Engineer: The target is the anti-sigma factor antagonist from Amycolatopsis: MSPLDISVTASDTDTVVTVSGEIDLAVSDSLRRSLEEELRFTPAALIADLSKVTFCDSSGFTAFVQIRAKAEEAGVPFILVTQERALLRPMSLLGLDAVFNVHPTLDSARDSLTH

The starting antibody Fv, with heavy (HC) and light (LC) chains each numbered sequentially: VH: QVQLVESGAEVKKPGSSVKVSCKASGGDVSHLIISWVRQAPGRGLEWMGRFFIAFDISNYAQNFPGRVTITADKSTSTVYMELRSLTSDDTAVYYCARTYRYDSLDVWGQGTMVTVSS VL: AIRMTQSPSTLSASVGDRVTITCRASQTDDDAAAWYQQKPGKAPKLLIYDTSSLQSGVPSRFSGSGSGTEFTLTISSLQPDDFATYYCQQADVKEFITFGQGTRLEIK

Folding the sequences together gives this model.
């Protein structure tokens, strides 16, 4: 099982943080700090592409709630990209499906930002 | 490694309540989800509810309407299950378990026998 | 609410046999199951999560498969330590967890 991989692709329309692997307590602080660092640049939008994430525990969702709050303070749209039930089911159980802006694909997320 | 230790066995009278504790230890336990599952003697497993420690949220099984309350004390990493209005049908072993990957129960307490008799 | 029905209720088999236990859900709300082993006087032990993923420390003779409303647990070569009761489990989006009624595996 591979560790968490994080890569960043910045453009003038958005910054995409691509995450793969499993998000748990061992890595959630590192993930949060990576997203915070990208948010400090005040991108036009911050997208966490979680399409290759196969598991996320409560520590991971706590990290995303914290980033959403900071993005809102900075006036930066924050979007999660996933279709995985491993993320969507716990998100719904925690009452977070109305909290996050979730798109099934990166293209859908980017389309939502063009207006 | 997460470990779950439950409180000791209890003998209760019909109409009373029982409160079973589940202390979590081993690593950062603040992000655990704790389920309660019971098993009457010779019977199958019955999920009762769960508590999301980080979010202070409880969910309950429909077959215990209004009778179960799950709470936690974050300072002691302890989750409690209270079952009210006991009858002899509530005689069972009560387990706490961590809810984790794909809603699976991967770490279990040792079980607490609750006997309801007059 | 989701109902999980296991078959058979009791299964007798010999050491070395290939054993299959089936679990059927009443709804196709979630396309995944978990499997547990329980020995007398002990807490259940997770074997399989997400239908086919083997829990750490579980012998590779255990495997899971299935989709939709039907799931199977297979023991490829039964060992004496495998005498136990087995439970399937599903979770749905309506926030509850449901167990099958159990299958008692007896070594012949």
């Amino acid at each position: 099982m591979s560790p968490l991989d994080i890569s960043v692709t910045a453009s003038d329309t958005d910054t995409v943080v691509t995450v793969s692997g499993e998000i748990d307590l061992a890595v959630s602080d590192s993930l949060r700090r990576s997203l915070e660092e990208e948010l400090r640049f005040t991108p036009a939008a911050l997208i966490a592409d979680l399409s290759k994430v196969t598991f996320c525990d409560s520590s991971g969702f706590t990290a995303f709630v914290q980033i959403r709050a900071k993005a809102e303070e900075a006036g930066v749209p924050f979007i999660l990209v996933t279709q995985e039930r491993a993320l969507l089911r716990p998100m719904s159980l925690l009452g977070l499906d109305a909290v996050f802006n979730v798109h099934p694909t990166l293209d859908s997320a980017r389309d939502s930002l063009t207006h | 490694q997460v470990q779950l230790v439950e409180s000791g066995a209890e003998v209760k009278k019909p109409g009373s309540s029982v409160k079973v504790s589940c202390k979590a230890s081993g690593g950062d336990v603040s992000h655990l989800i704790i389920s309660w599952v019971r098993q009457a003697p010779g019977r199958g497993l019955e999920w009762m509810g769960r508590f999301f420690i980080a979010f202070d949220i409880s969910n309950y099984a429909q077959n215990f309407p209004g009778r179960v309350t799950i709470t936690a004390d974050k300072s002691t990493s302890t989750v409690y299950m209270e079952l009210r209005s006991l009858t002899s049908d509530d005689t069972a072993v009560y387990y706490c378990a961590r809810t984790y990957r794909y809603d699976s129960l991967d770490v279990w307490g040792q079980g607490t026998m609750v006997t309801v008799s007059s | 609410a989701i109902r999980m029905t296991q078959s058979p209720s009791t299964l007798s088999a010999s050491v070395g046999d290939r054993v299959t236990i089936t679990c059927r859900a009443s709804q196709t709300d979630d396309d995944a199951a978990a499997w547990y082993q329980q020995k007398p006087g002990k807490a259940p032990k997770l074997l399989i999560y997400d239908t086919s993923s083997l829990q750490s420390g579980v012998p590779s003779r255990f495997s899971g498969s299935g989709s939709g409303t039907e799931f199977t647990l297979t023991i490829s070569s039964l060992q004496p330590d495998d005498f136990a009761t087995y439970y399937c489990q599903q979770a749905d989006v309506k926030e509850f967890i449901t167990f099958g009624q159990g299958t008692r595996l007896e070594i012949k």

Analyst: Every structure and binding effect here comes from computer prediction, not measurement.

Engineer: Imagine a candidate with HC T99V and Y102G. How does its affinity compare?

Analyst: Predicted affinity is lower. Glycine gives up the tyrosine's hydrogen bond to the target's T54 backbone and its packing on A86. Position 99 makes no steady contact either way, so the tyrosine's loss is the likelier cause, though it isn't isolated.

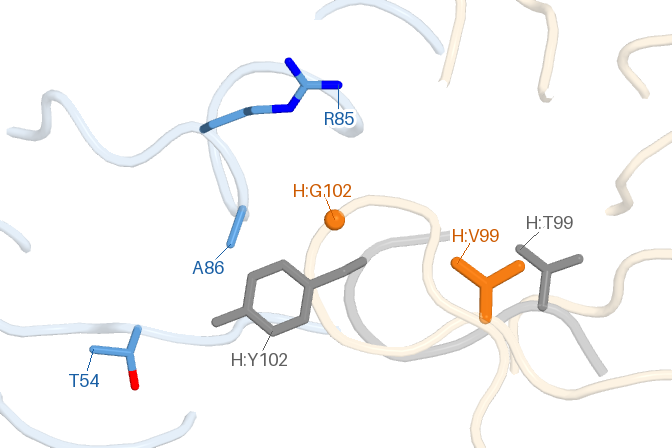
HC Y102G and T99V near target T54, R85 and A86, with old side chains gray, new ones orange and target residues blue. The close-ups each come from a single predicted structure, whose polar contacts are dashed; some don't hold up in repeat predictions, and the text doesn't count them.

Engineer: Say we put in HC A54T and Y100Q. Gain, loss or no real change?

Analyst: A large predicted loss. HC A54 only grazes target S58 and T62, while HC Y100 rests against target F55. The candidate has no reliable pose, so neither substitution can be singled out.

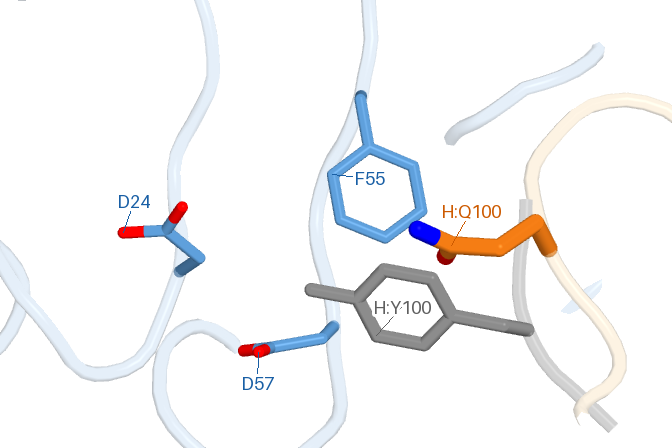
HC Y100Q with target D24, F55 and D57.

Engineer: Should HC H31Y go into affinity maturation?

Analyst: Yes, it is predicted to boost binding and becomes the reference. In this first HC loop, tyrosine keeps histidine's contacts with target S58, S59 and T62, and takes over packing on L25 from HC D28. A larger ring plausibly suits that leucine better than a carboxylate does.

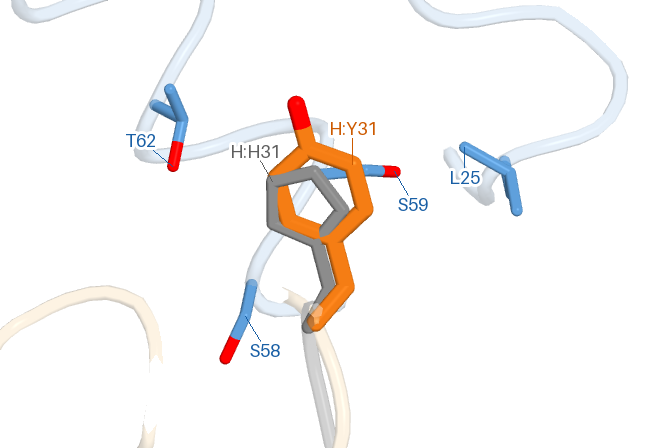
HC H31Y with target L25, S58, S59 and T62.

Engineer: Does HC Y31L make the binder less sticky?

Analyst: Yes, in the prediction, so tyrosine stays. Leucine keeps target L25, S58 and S59 and adds a backbone hydrogen bond to S58, but misses T62. Spanning the whole patch seems to take the longer side chain.

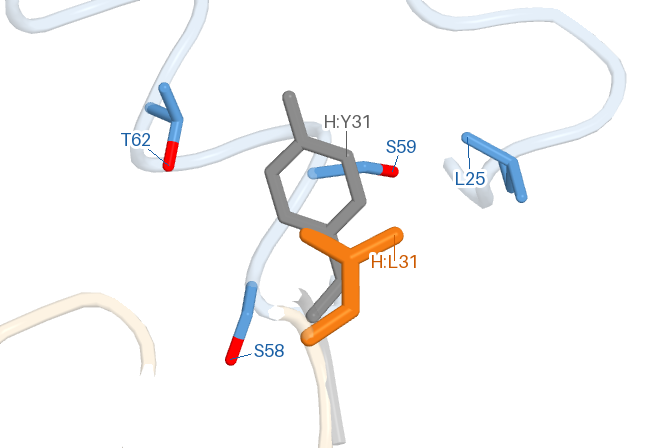
HC Y31L with target L25, S58, S59 and T62.

Engineer: How does affinity compare with HC D28Q?

Analyst: Predicted affinity is comparable, and the reference is unchanged. Glutamine packs against target L25, which aspartate only brushes. That may add little because HC Y31 already covers it.

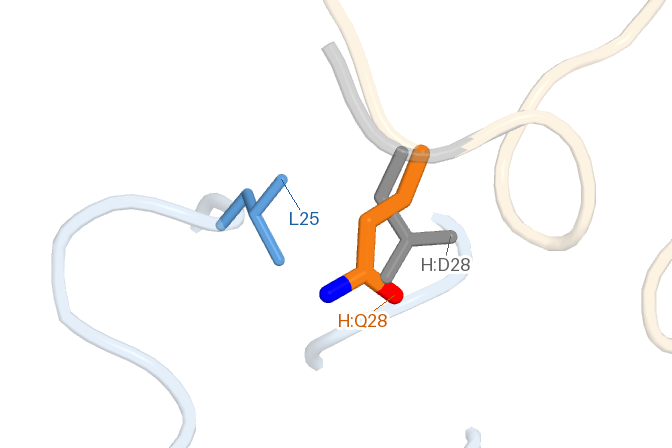
HC D28Q with target L25.

Engineer: Say we try HC R101M. Gain or loss?

Analyst: A large predicted loss. Methionine, in the third HC loop, still packs on target F55, but arginine's salt bridge to E22 disappears and the pose shifts. The charge appears to anchor the loop in a way that hydrophobic contact cannot.

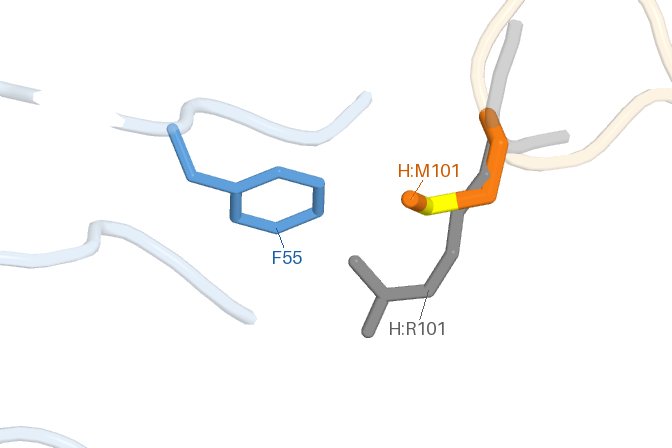
HC R101M with target F55, the old binder laid onto the new pose.

Engineer: Should HC F52W go in?

Analyst: Yes, predicted binding improves, making this the reference. Phenylalanine, in the second HC loop, touches target L93 and L94. In a shifted pose, tryptophan packs on target F61, T62, L94 and L96 and hydrogen-bonds to T62. Its broader ring probably covers this largely hydrophobic helical surface better.

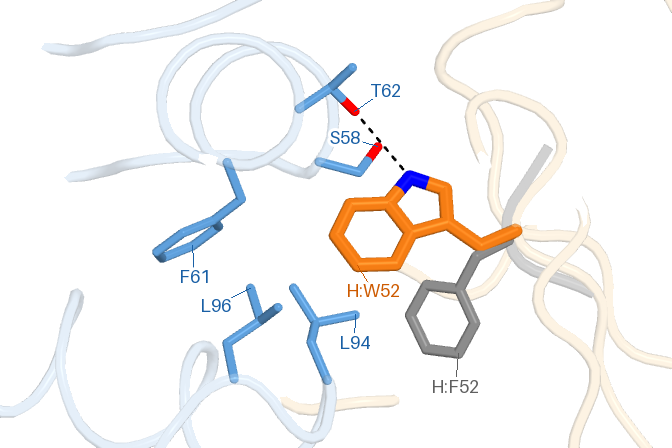
HC F52W with target S58, F61, T62, L94 and L96, the old binder laid onto the new pose.

Engineer: Is the binder less sticky with LC A32E?

Analyst: Yes, it is predicted to be. Glutamate forms a salt bridge with target R85, which alanine hardly reaches. But the pose moves: HC Y31 loses a hydrogen bond to target D29, and HC I33 leaves target S58 and L94. Those changes may outweigh the new charge pair.

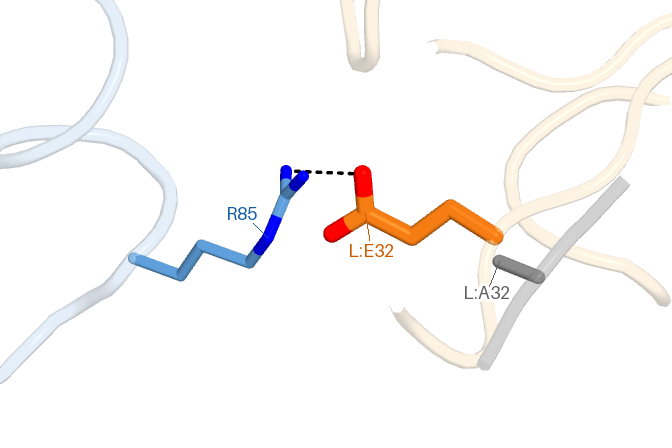
LC A32E with target R85, the old binder laid onto the new pose.

Engineer: Imagine HC Y31L together with Y102W. Higher or lower affinity?

Analyst: Much lower, by prediction. Leucine loses target T62 and the hydrogen bond to D29. At 102, tyrosine lies against target R85, R89 and P90, whereas tryptophan moves toward C56, D57, S58, F61 and L94. HC W52 also loses its hydrogen bond. Both substitutions may contribute.

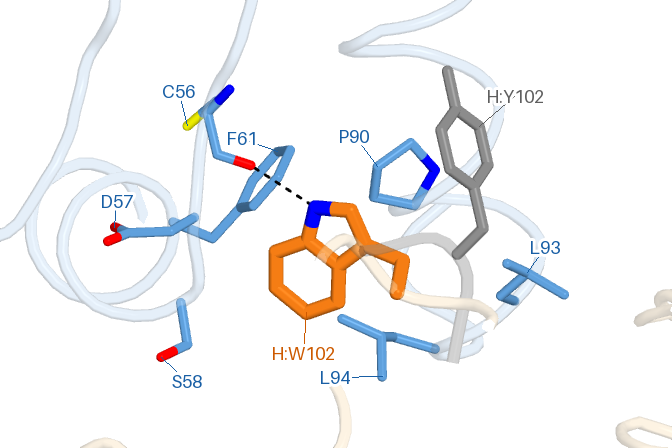
HC Y102W with target C56, D57, S58, F61, P90, L93 and L94.

Engineer: What about HC D103Y, gain or loss?

Analyst: A large predicted loss. Both residues touch target L93, and tyrosine adds a hydrogen bond to its backbone, but HC Y31 and W52 lose hydrogen bonds to target D29 and T62. The extra bulk may unsettle them. It also removes a charge that pairs with target R89 in the starting design.

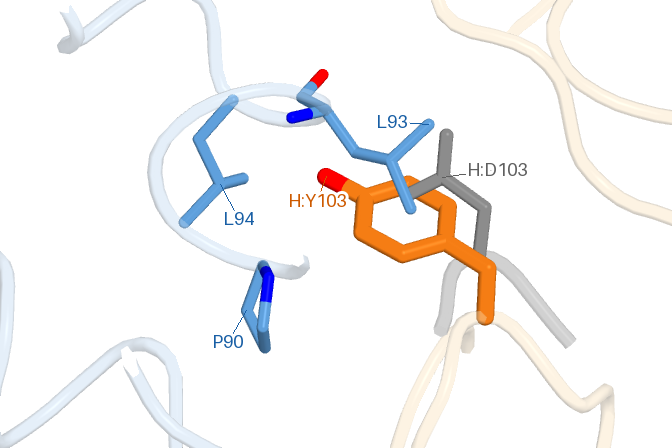
HC D103Y with target P90, L93 and L94.

Engineer: Should LC A91R and F96Y go in?

Analyst: No, together they are predicted to undermine binding. Alanine's backbone hydrogen bond to target R89 and its packing on L93 go, and the pose shifts. Arginine puts a positive charge beside target R89, so repulsion is plausible. LC position 96 has no steady contact either way, but its effect isn't separated.

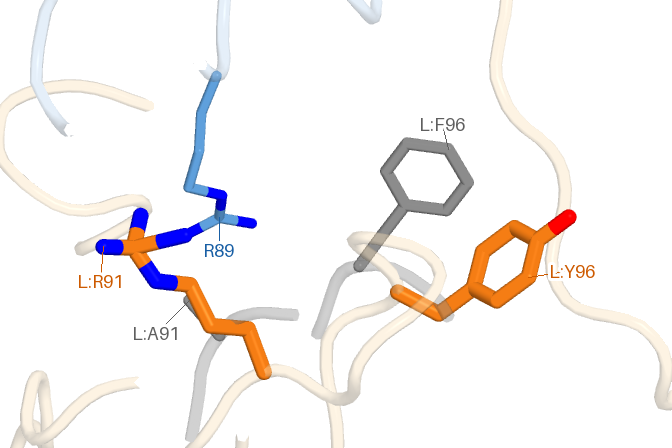
LC A91R and F96Y with target R89, the old binder laid onto the new pose.

Engineer: Does HC Y102F make it less sticky?

Analyst: Yes, predicted binding weakens. The ring leaves target R85 and R89 for the region around F61, L93 and L94, while HC Y100 loses its hydrogen bond to target D57. Tyrosine's hydroxyl may help hold the ring in more polar surroundings.

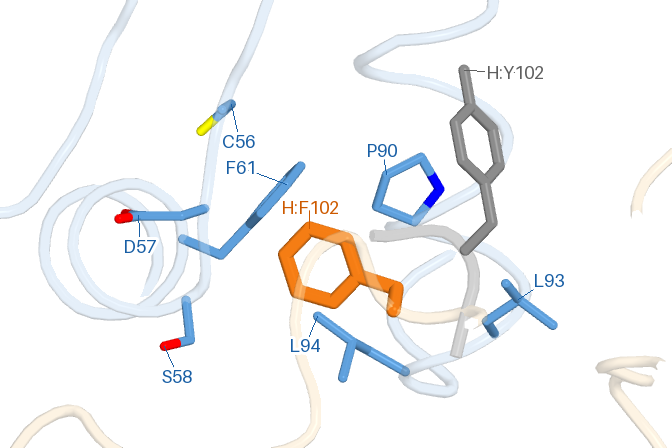
HC Y102F with target C56, D57, S58, F61, P90, L93 and L94.

Engineer: How does a candidate with HC D28N and Y102W compare?

Analyst: Predicted affinity is far lower. Asparagine loosens the contact with target L25, and tryptophan again leaves R85 and R89 for the F61 region. LC D29 and D30 lose salt bridges to those arginines. Both candidates with this tryptophan fare badly, which makes it the suspect, though it never appears alone.

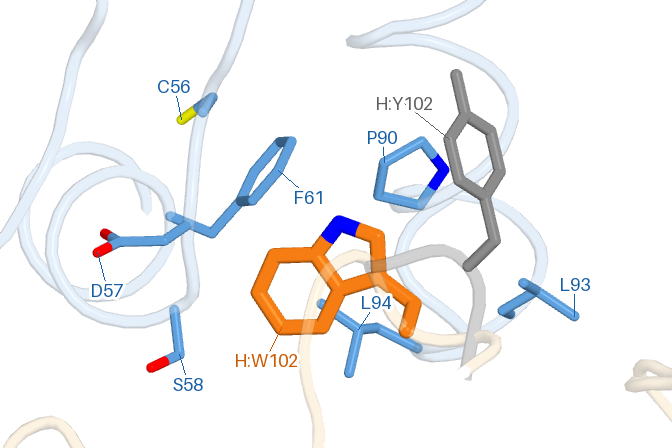
HC Y102W with target C56, D57, S58, F61, P90, L93 and L94.

Engineer: Say we combine HC I33V and I57V. Gain or loss?

Analyst: A predicted gain, and both carry forward. HC I33 packs on target S58 and L94, whereas valine only skims S58. HC V57 meets target L94, where isoleucine has no steady contact. The pose shifts, bringing HC W52 onto target P90 and L93. Trimming may let the surfaces settle together, but neither substitution can take the credit alone.

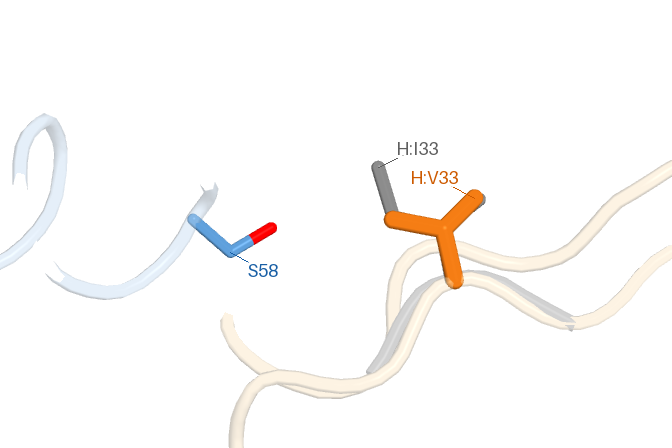
HC I33V with target S58, the old binder laid onto the new pose.

Engineer: Which design is best overall?

Analyst: That candidate, carrying HC H31Y, I33V, F52W and I57V. It has a confidently modelled interface and far better predicted binding than the start: VH: QVQLVESGAEVKKPGSSVKVSCKASGGDVSYLVISWVRQAPGRGLEWMGRFWIAFDVSNYAQNFPGRVTITADKSTSTVYMELRSLTSDDTAVYYCARTYRYDSLDVWGQGTMVTVSS VL: AIRMTQSPSTLSASVGDRVTITCRASQTDDDAAAWYQQKPGKAPKLLIYDTSSLQSGVPSRFSGSGSGTEFTLTISSLQPDDFATYYCQQADVKEFITFGQGTRLEIK

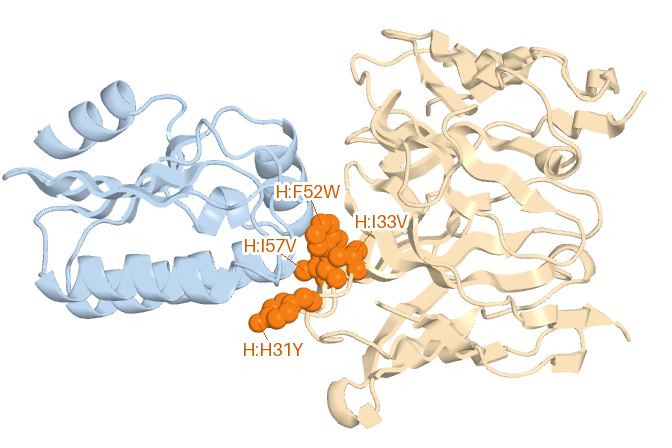
The final complex, with the target pale blue, the binder pale orange and side chains that differ from the start as orange spheres.

Engineer: So what does this target want from a binder?

Analyst: The predictions favor large aromatics on its helices: HC Y31 across target L25, S58, S59 and T62, and HC W52 and F55 over the hydrophobic patch of target F61, P90, L93, L94 and L96. Compact valines at HC 33 and 57 suit that arrangement as a pair.

Along the target's loops, they favor tyrosines, with HC Y100 on target F55 and D57, and HC Y102 hydrogen-bonding to the target's T54 backbone. Charges should be complementary: HC R101 with target E22, HC D103 with target R89, and LC D30 with target R85.

They disfavor leucine at HC 31, losing the charge at HC 101, bulk at HC 103, replacing HC Y102 even with another aromatic, and probably positive charge beside target R89. An added salt bridge or hydrogen bond may not pay if it disturbs contacts elsewhere.